Editing a nanobody against a putative glyoxalase relative

The target is a putative enzyme from Rhodobacterales, related to lactoylglutathione lyase. The sequence used may be one domain of it.

Target: MTPYFTVPDADGFITFLHALFGAELIKDTRYDNGTIQHARLRIGTSVLMLNQATRDYPANISQIHIQVSDAAAAYAKALELGAISLMSPNLRPHGEHMAGITDPFGNIWWLASRA

Starting nanobody: QVQLQESGGGLVQAGGSLRLSCAASGSNLSDSIVGWYRQAPGKQREFVAISEGDETYYAGSVKGRFTISRDNAKNTVYLQMNSLEPEDTAVYYCNVAYNLRHYWGQGTQVTVSA

Modelled complex:
């Protein structure tokens, strides 16, 4: 299963994902005006897809659970990158540290790491 | 419907103090994540302080100088800002996160002169 994001600023989203998760662009396709028609990125072993929102294809809101090496560190970095807190880092009953943020593009990220 | 009103901003000399307030209606802040964010002209909004239950979290640039607190009886959250620096000059916004939604106030201007 591969998540597909439609976002208000696809280039900014790629930059955000690179800065926060080390996402690497696999490839993109652009319209003549330079806006992203389709992009594929890799985060670890996972792939995601995205495009630029338009009037006819407006932005969506996605919730993603992602395993990271350090949930508290990822949360702090996300806040530095302009995200807004939804849940500060805490230890869950099943032994994971988790945090939640809303990114600058409207998506929700549940950041998880082993305790 | 959650509504937020910030107050307490103003002009202050470097080294001075201000206390910001955020009064909420339409929601019980004791059940919510509340935070302060700020935006200087031409810059991206940045995180300042967050309160959730008994936990608090601060941006590194304000840690030790700013304190977030609540008064649940008044449904109000505060930001005590001490040892203010010109770099703290910004519009300060409170944010409430509730049911996966964010609610914002109109903002209050803080200006720190040298």
């Amino acid at each position: 299963m591969t998540p597909y994001f439609t976002v208000p600023d696809a280039d900014g989203f790629i930059t955000f994902l690179h800065a926060l998760f080390g996402a690497e662009l696999i490839k993109d396709t652009r319209y003549d005006n330079g806006t992203i028609q389709h992009a594929r990125l890799r985060i670890g072993t996972s792939v995601l897809m995205l495009n630029q929102a338009t009037r006819d294809y407006p932005a969506n809101i996605s919730q993603i659970h992602i395993q990271v090496s350090d949930a508290a560190a990822a949360y702090a970095k996300a806040l530095e990158l302009g995200a807004i807190s939804l849940m500060s880092p805490n230890l869950r009953p099943h032994g994971e540290h988790m945090a939640g943020i809303t990114d600058p593009f409207g998506n929700i990220w549940w950041l998880a790491s082993r305790a | 419907q959650v509504q937020l009103q910030e107050s307490g901003g103003g002009l202050v000399q470097a080294g001075g103090s201000l206390r910001l307030s955020c009064a909420a209606s339409g929601s019980n802040l004791s059940d919510s994540i509340v935070g302060w964010y700020r935006q200087a002209p031409g810059k991206q909004r940045e995180f300042v302080a967050i309160s959730e239950g008994d936990e608090t979290y601060y941006a590194g640039s304000v840690k030790g100088r700013f304190t977030i607190s609540r008064d649940n009886a008044k449904n109000t959250v505060y930001l005590q800002m001490n040892s203010l620096e010109p770099e703290d000059t910004a519009v300060y916004y409170c944010n409430v996160a509730y049911n996966l939604r964010h609610y914002w106030g109109q903002g209050t201007q803080v200006t720190v002169s040298a």

The site centered on the target's strand from Ile84 to Met87, with Ser88 just beyond, a helix carrying Tyr75 and Leu79 on one side, and Thr102 and Trp110 on nearby strands. The nanobody met it with both CDR loops and framework. Numbering runs sequentially along each chain, not by an antibody scheme. Every structure and verdict here is a computer model's prediction, and none was measured in a laboratory.

Variant 1. Glu52Phe and Tyr57His altered the nanobody's CDR2. Glu52 had hydrogen-bonded to the target's Ser88, including its backbone, and Tyr57 had rested against the target's Tyr75. By the model, the variant was less likely to bind than the start. It had no reliable placement, perhaps because phenylalanine cannot make glutamate's hydrogen bonds.

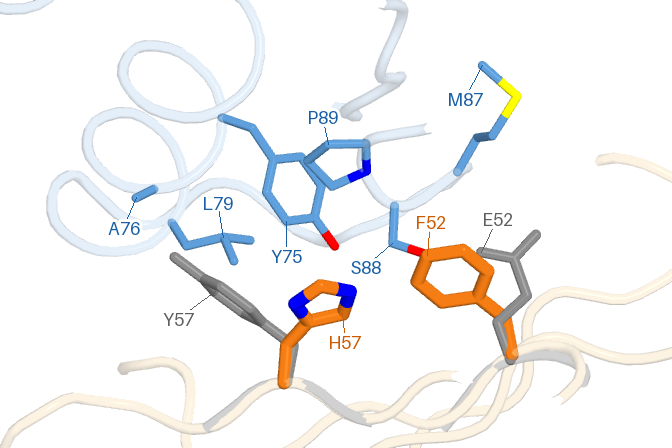
Tyr57His and Glu52Phe overlaid on the earlier pose near target Tyr75 and Ser88, with old side chains gray, new ones orange and target residues blue. The close-ups each come from a single predicted structure, whose polar contacts are dashed; the description keeps to bonds found in a majority of the models.

Variant 2. Glu52Leu replaced the same partner of Ser88, while Leu100Trp enlarged a CDR3 residue that lay against the target's Trp110. The model judged binding less likely and settled on no pose. Lost hydrogen bonds or the bulky indole could have been responsible.

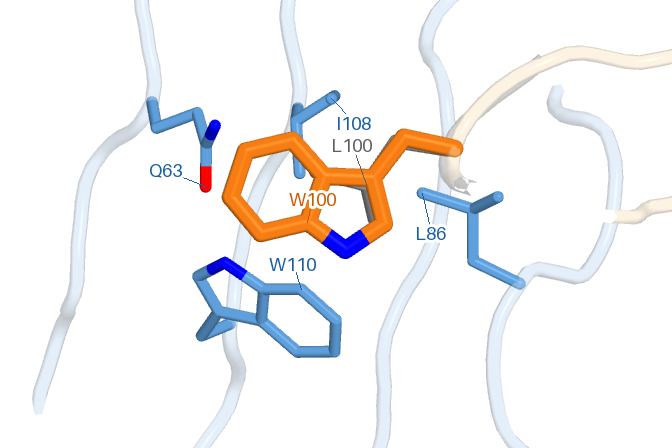
Leu100Trp overlaid on the earlier pose, near target Ile108 and Trp110.

Variant 3. Glu52Ile, Tyr57Met and Leu100Phe changed the residues touching the target's Ser88, Tyr75 and Trp110, respectively. This combination was also less likely to bind, by the model. Without a dependable structure, the main clue was that position 52 had again lost its polar group.

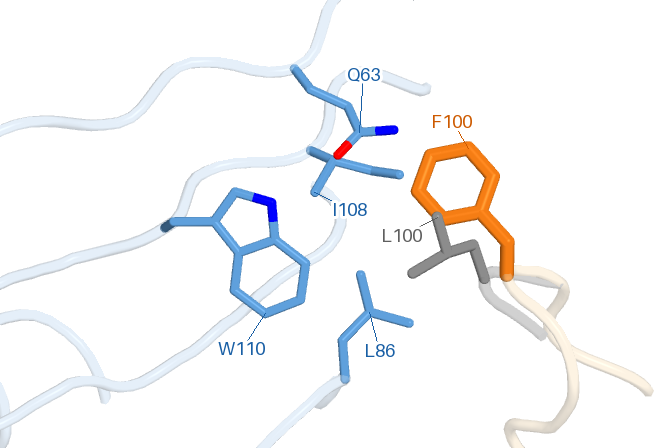
Leu100Phe overlaid on the earlier pose, beside target Leu86 and Trp110.

Variant 4. Tyr57Phe removed a hydroxyl from the ring by the target's Tyr75, and came with Ala97Glu and His102Leu in CDR3. Ala97 had touched the target's Leu86, while His102 had packed against Ile84, Leu86 and Thr102 and hydrogen-bonded to that threonine. The predicted likelihood of binding fell, and the pose was uncertain. A charge beside a greasy leucine may have been costly, as may losing histidine's hydrogen bond.

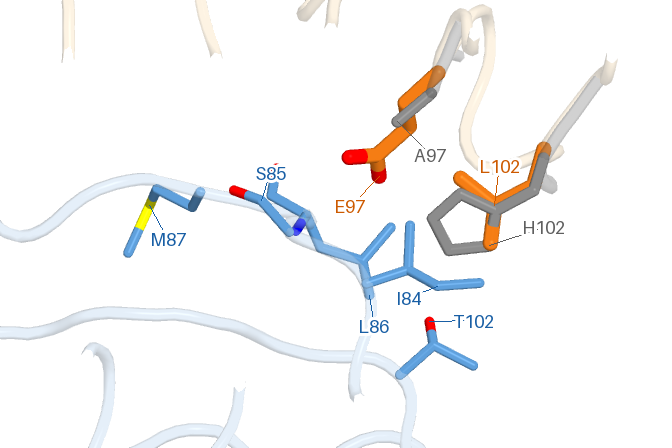
His102Leu and Ala97Glu overlaid on the earlier pose, by target Ile84, Leu86 and Thr102.

Variant 5. Glu52Tyr put a phenol in place of the carboxylate bonded to the target's Ser88, and Asn95Thr changed a CDR3 residue that only grazed the target's Ile84. The model rated the pair less likely to bind and could not place it with confidence. Tyrosine can hydrogen-bond, but probably not with glutamate's geometry.

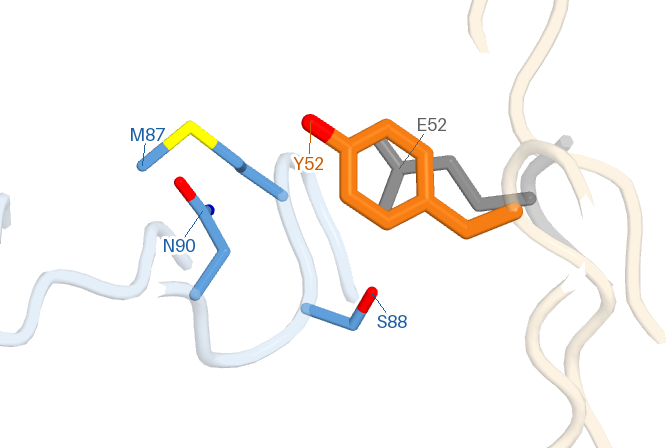
Glu52Tyr overlaid on the earlier pose, near target Met87 and Ser88.

Variant 6. Glu55Ser changed a CDR2 residue with no lasting target contact, and Leu100Ile reshaped the one against the target's Trp110. By the model, this variant was more likely to bind, and it became the best design so far. Ile100 kept Trp110 and also reached the target's Ile108, while Ser55 made no stable contact. Isoleucine's branching may suit this hydrophobic patch, although removing the charge at 55 could also have helped.

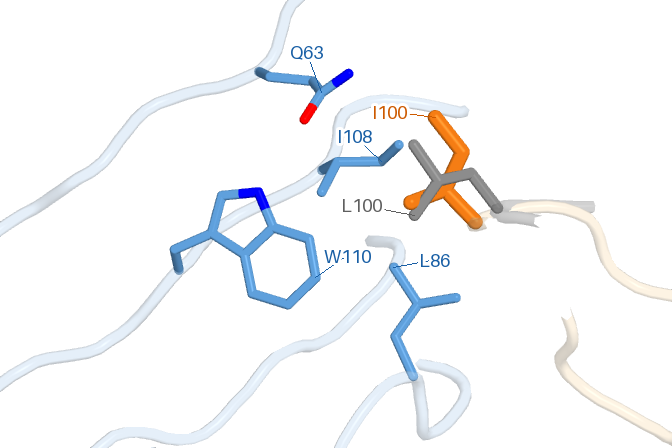
Leu100Ile beside target Ile108 and Trp110.

Variant 7. Ile50Leu altered a CDR2 residue lying on the target's Leu79 and Ser85, and His102Trp enlarged the histidine by the target's Ile84, Leu86 and Thr102. Binding became far less likely in the model's view, with no trustworthy pose. Tryptophan may have been too large for histidine's place, though the edit at 50 was not tested separately.

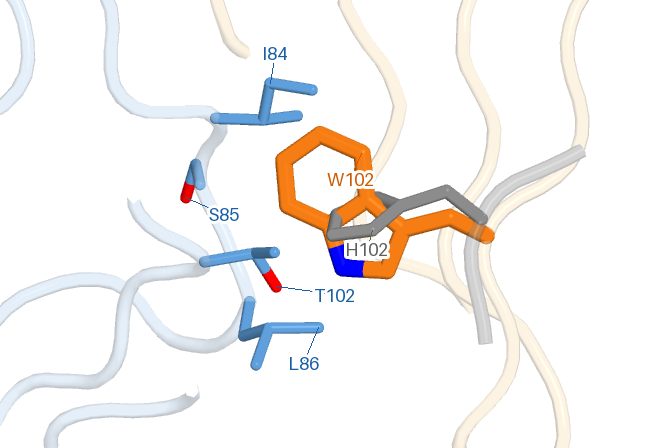
His102Trp overlaid on the earlier pose, near target Ile84, Leu86 and Thr102.

Variant 8. Ser32Leu and Ile33Asn changed CDR1, where Ser32 had no regular partner and Ile33 had leaned on the target's Leu86 and Met87. The model found this variant far more likely to bind, and both edits were carried forward. Asn33 hydrogen-bonded to the target's Ser85 and packed against Ser85 and Leu86, while the nanobody's Tyr57 picked up contact with Tyr75. Leu32 found no steady partner. A small amide pairing with the serine is the most plausible explanation, though the edits were not separated.

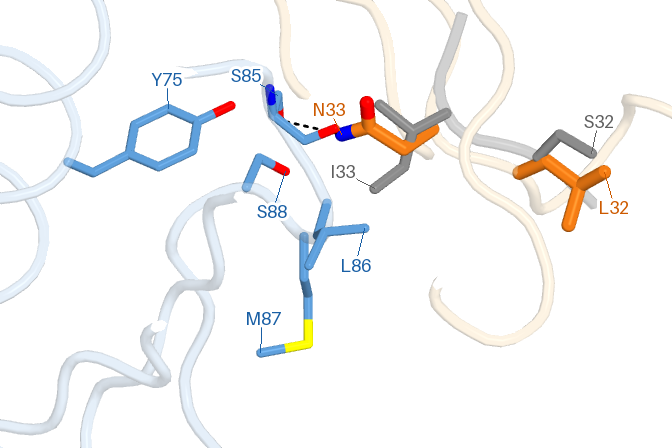
Ile33Asn and Ser32Leu near target Ser85, Leu86 and Met87.

Variant 9. Asn33Tyr replaced the new hydrogen-bond partner of the target's Ser85, and Ile50Met changed another residue touching that serine. The result was far less likely to bind, by the model. Tyr33 lay on the target's Leu86 and Met87 without the hydrogen bond, and Met50 moved to Ser88. The nanobody's Tyr57 traded the target's Ser88 and Pro89 for Leu79, and Ile100 lost Trp110. Losing the hold on Ser85 apparently unsettled the wider interface.

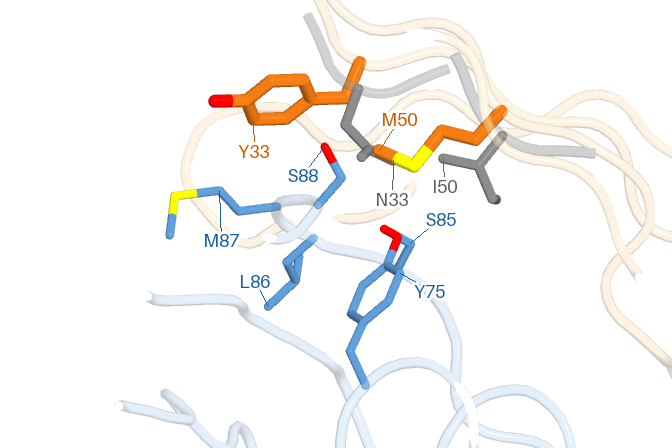
Asn33Tyr and Ile50Met near target Ser85, Leu86, Met87 and Ser88.

Variant 10. Asn33Leu, Ala97Ile and Ile100Tyr changed the residues on the target's Ser85 and Leu86, on Leu86 alone, and on Ile108 and Trp110, respectively. The model considered binding far less likely and gave no firm pose. Leucine cannot hydrogen-bond to Ser85 as asparagine did, and the two larger side chains may have crowded the interface.

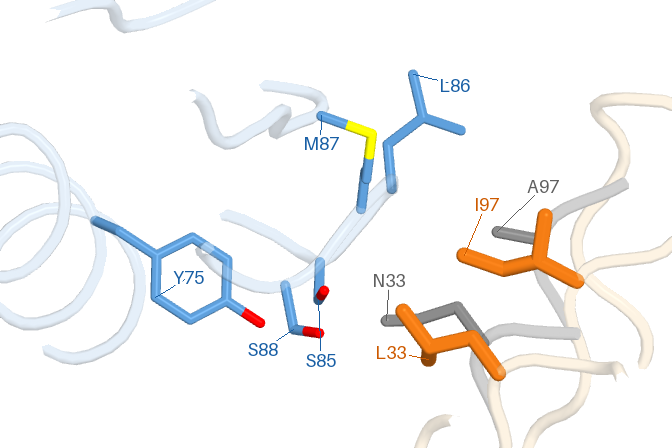
Asn33Leu and Ala97Ile near target Ser85 and Leu86.

Variant 11. Val34Ala in CDR1 and Tyr98Leu in CDR3 trimmed two residues that had no consistent contact with the target. By the model, the variant was about as likely to bind as the best design so far, and it was not kept. Neither new side chain engaged the target, which fits the lack of change.

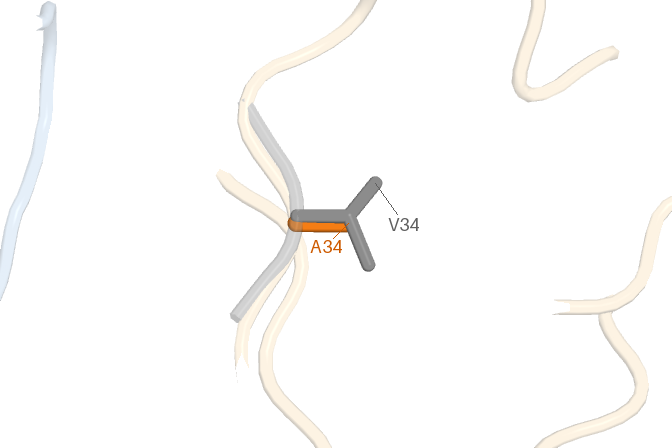
Val34Ala, with no target residue close enough to be drawn.

Variant 12. Asn33Lys and Tyr57Arg introduced two positive charges. Asn33 had bonded to the target's Ser85, and Tyr57 by now lay against Tyr75, Ser88 and Pro89. Predicted binding was far less likely, and no convincing pose emerged. These target residues offer no negative charge in return, and lysine was probably too long to stand in for asparagine.

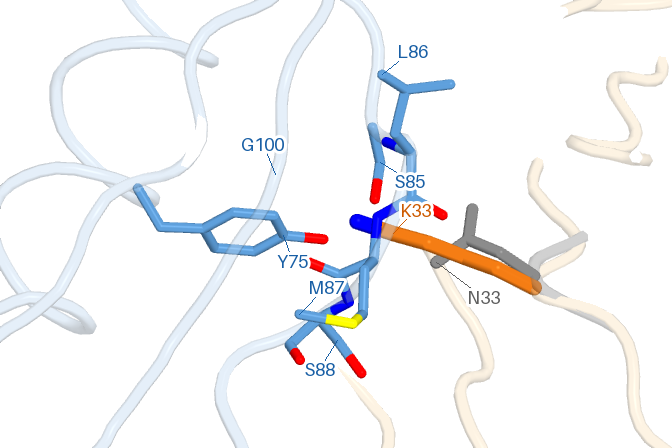
Asn33Lys overlaid on the earlier pose, near target Ser85 and Leu86.

Variant 13. Ala97Lys lengthened the small residue on the target's Leu86, and His102Gly removed the side chain touching Ile84, Leu86 and Thr102. The model made this variant far less likely to bind. Lys97 packed against the target's Ser85 and Leu86, but Gly102 held nothing, and the nanobody's Asn33 and Tyr57 lost Leu86 and Ser88, respectively. Lysine's packing seemingly could not make up for the missing histidine, and may itself have displaced Asn33.

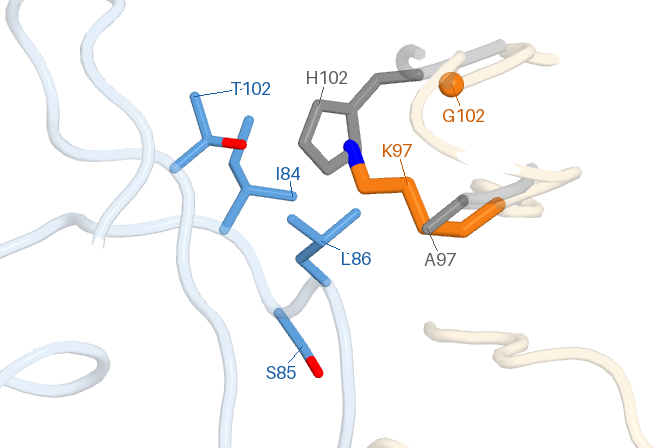
Ala97Lys and His102Gly by target Ile84, Ser85, Leu86 and Thr102.

Variant 14. Leu29Ile and Val34Ala changed CDR1 residues without steady target contacts, while Tyr57Thr removed the ring on the target's Tyr75, Ser88 and Pro89. This variant was more likely to bind, by the model, and became the best design so far. Thr57 only brushed Tyr75 and Leu79, and residues 29 and 34 still had no partners. However, the nanobody's Asn33 gained a hydrogen bond to the target's Ser88, and its Phe47 reached Glu80. A smaller residue at 57 may have let the surfaces settle together, but the CDR1 edits could share the credit.

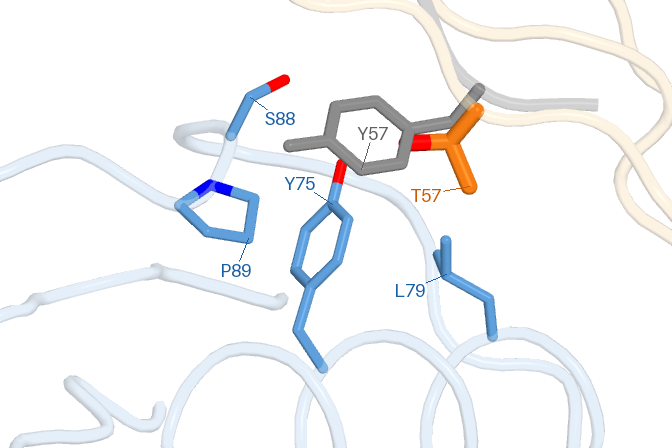
Tyr57Thr near target Tyr75, Leu79, Ser88 and Pro89.

Variant 15. Glu52His and His102Tyr replaced the residues hydrogen-bonded to the target's Ser88 backbone and Thr102, respectively. The modelled chance of binding dropped steeply, leaving no reliable pose. Both replacements can hydrogen-bond, which suggests that polarity alone was not enough at one or both positions.

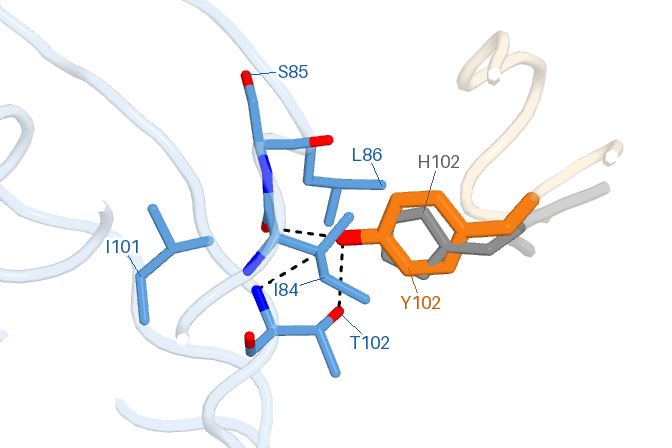
His102Tyr near target Ile84, Leu86 and Thr102.

Variant 16. Ser55Gly removed a side chain that skimmed the target's Ser88, and Ile100Phe put a ring where isoleucine met Ile108 and Trp110. By the model, binding was less likely. Gly55 had no stable contact and Phe100 kept only Trp110, while the nanobody's Asn33 lost Leu86 and its Phe47 lost Glu80. The flat ring may have fitted less well, or glycine may have loosened CDR2.

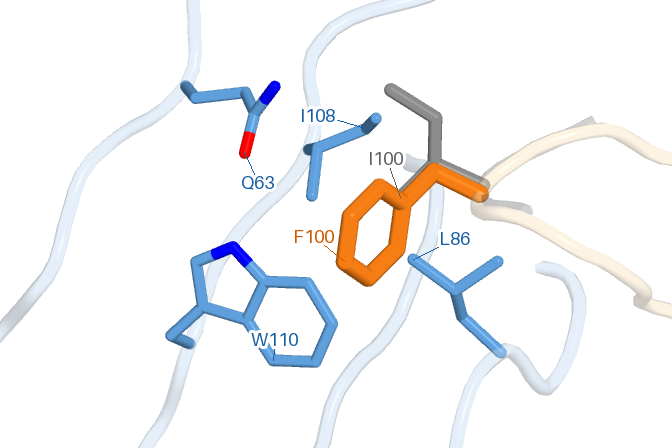
Ile100Phe beside target Ile108 and Trp110.

The best design overall was variant 14, carrying Leu29Ile, Ser32Leu, Ile33Asn, Val34Ala, Glu55Ser, Tyr57Thr and Leu100Ile. The model was confident of its interface and found it far more likely to bind than the start.

Final nanobody: QVQLQESGGGLVQAGGSLRLSCAASGSNISDLNAGWYRQAPGKQREFVAISEGDSTTYAGSVKGRFTISRDNAKNTVYLQMNSLEPEDTAVYYCNVAYNIRHYWGQGTQVTVSA

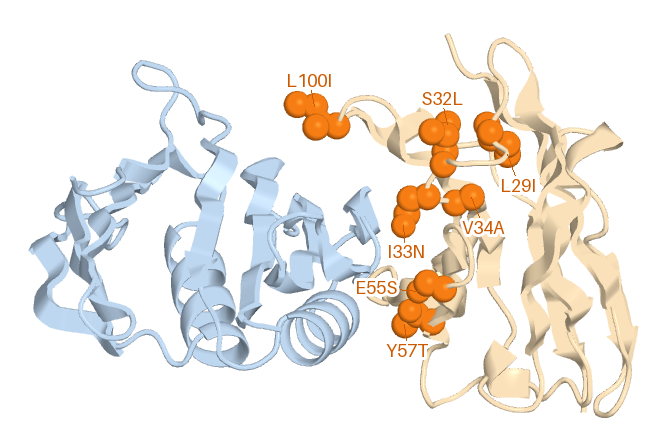
The whole final complex, with the target pale blue, the nanobody pale orange and side chains that differ from the start as orange spheres.

The predictions favor a binder that combines compact hydrophobic packing with well-placed hydrogen bonds along the target's Ile84 to Ser88. On the nanobody, that means asparagine at 33 for Ser85 and Ser88, glutamate at 52 for the Ser88 backbone, and histidine at 102 for Ile84, Leu86 and Thr102. They also favor isoleucine at 50 against Leu79 and Ser85, alanine at 97 against Leu86, isoleucine at 100 against Ile108 and Trp110, and perhaps a small residue at 57. The unedited framework supplied the rest, with Tyr37, Arg45 and Trp104 on the target's Ile84, Phe47 on its helix, and Tyr37 and Gln44 bonded to the backbones of Ser85 and Leu81.

The predictions argue against aromatic rings at 100, large or charged residues at 33 and 97, and replacing Glu52 or His102. Because every variant combined edits, these preferences remain inferences from recurring patterns.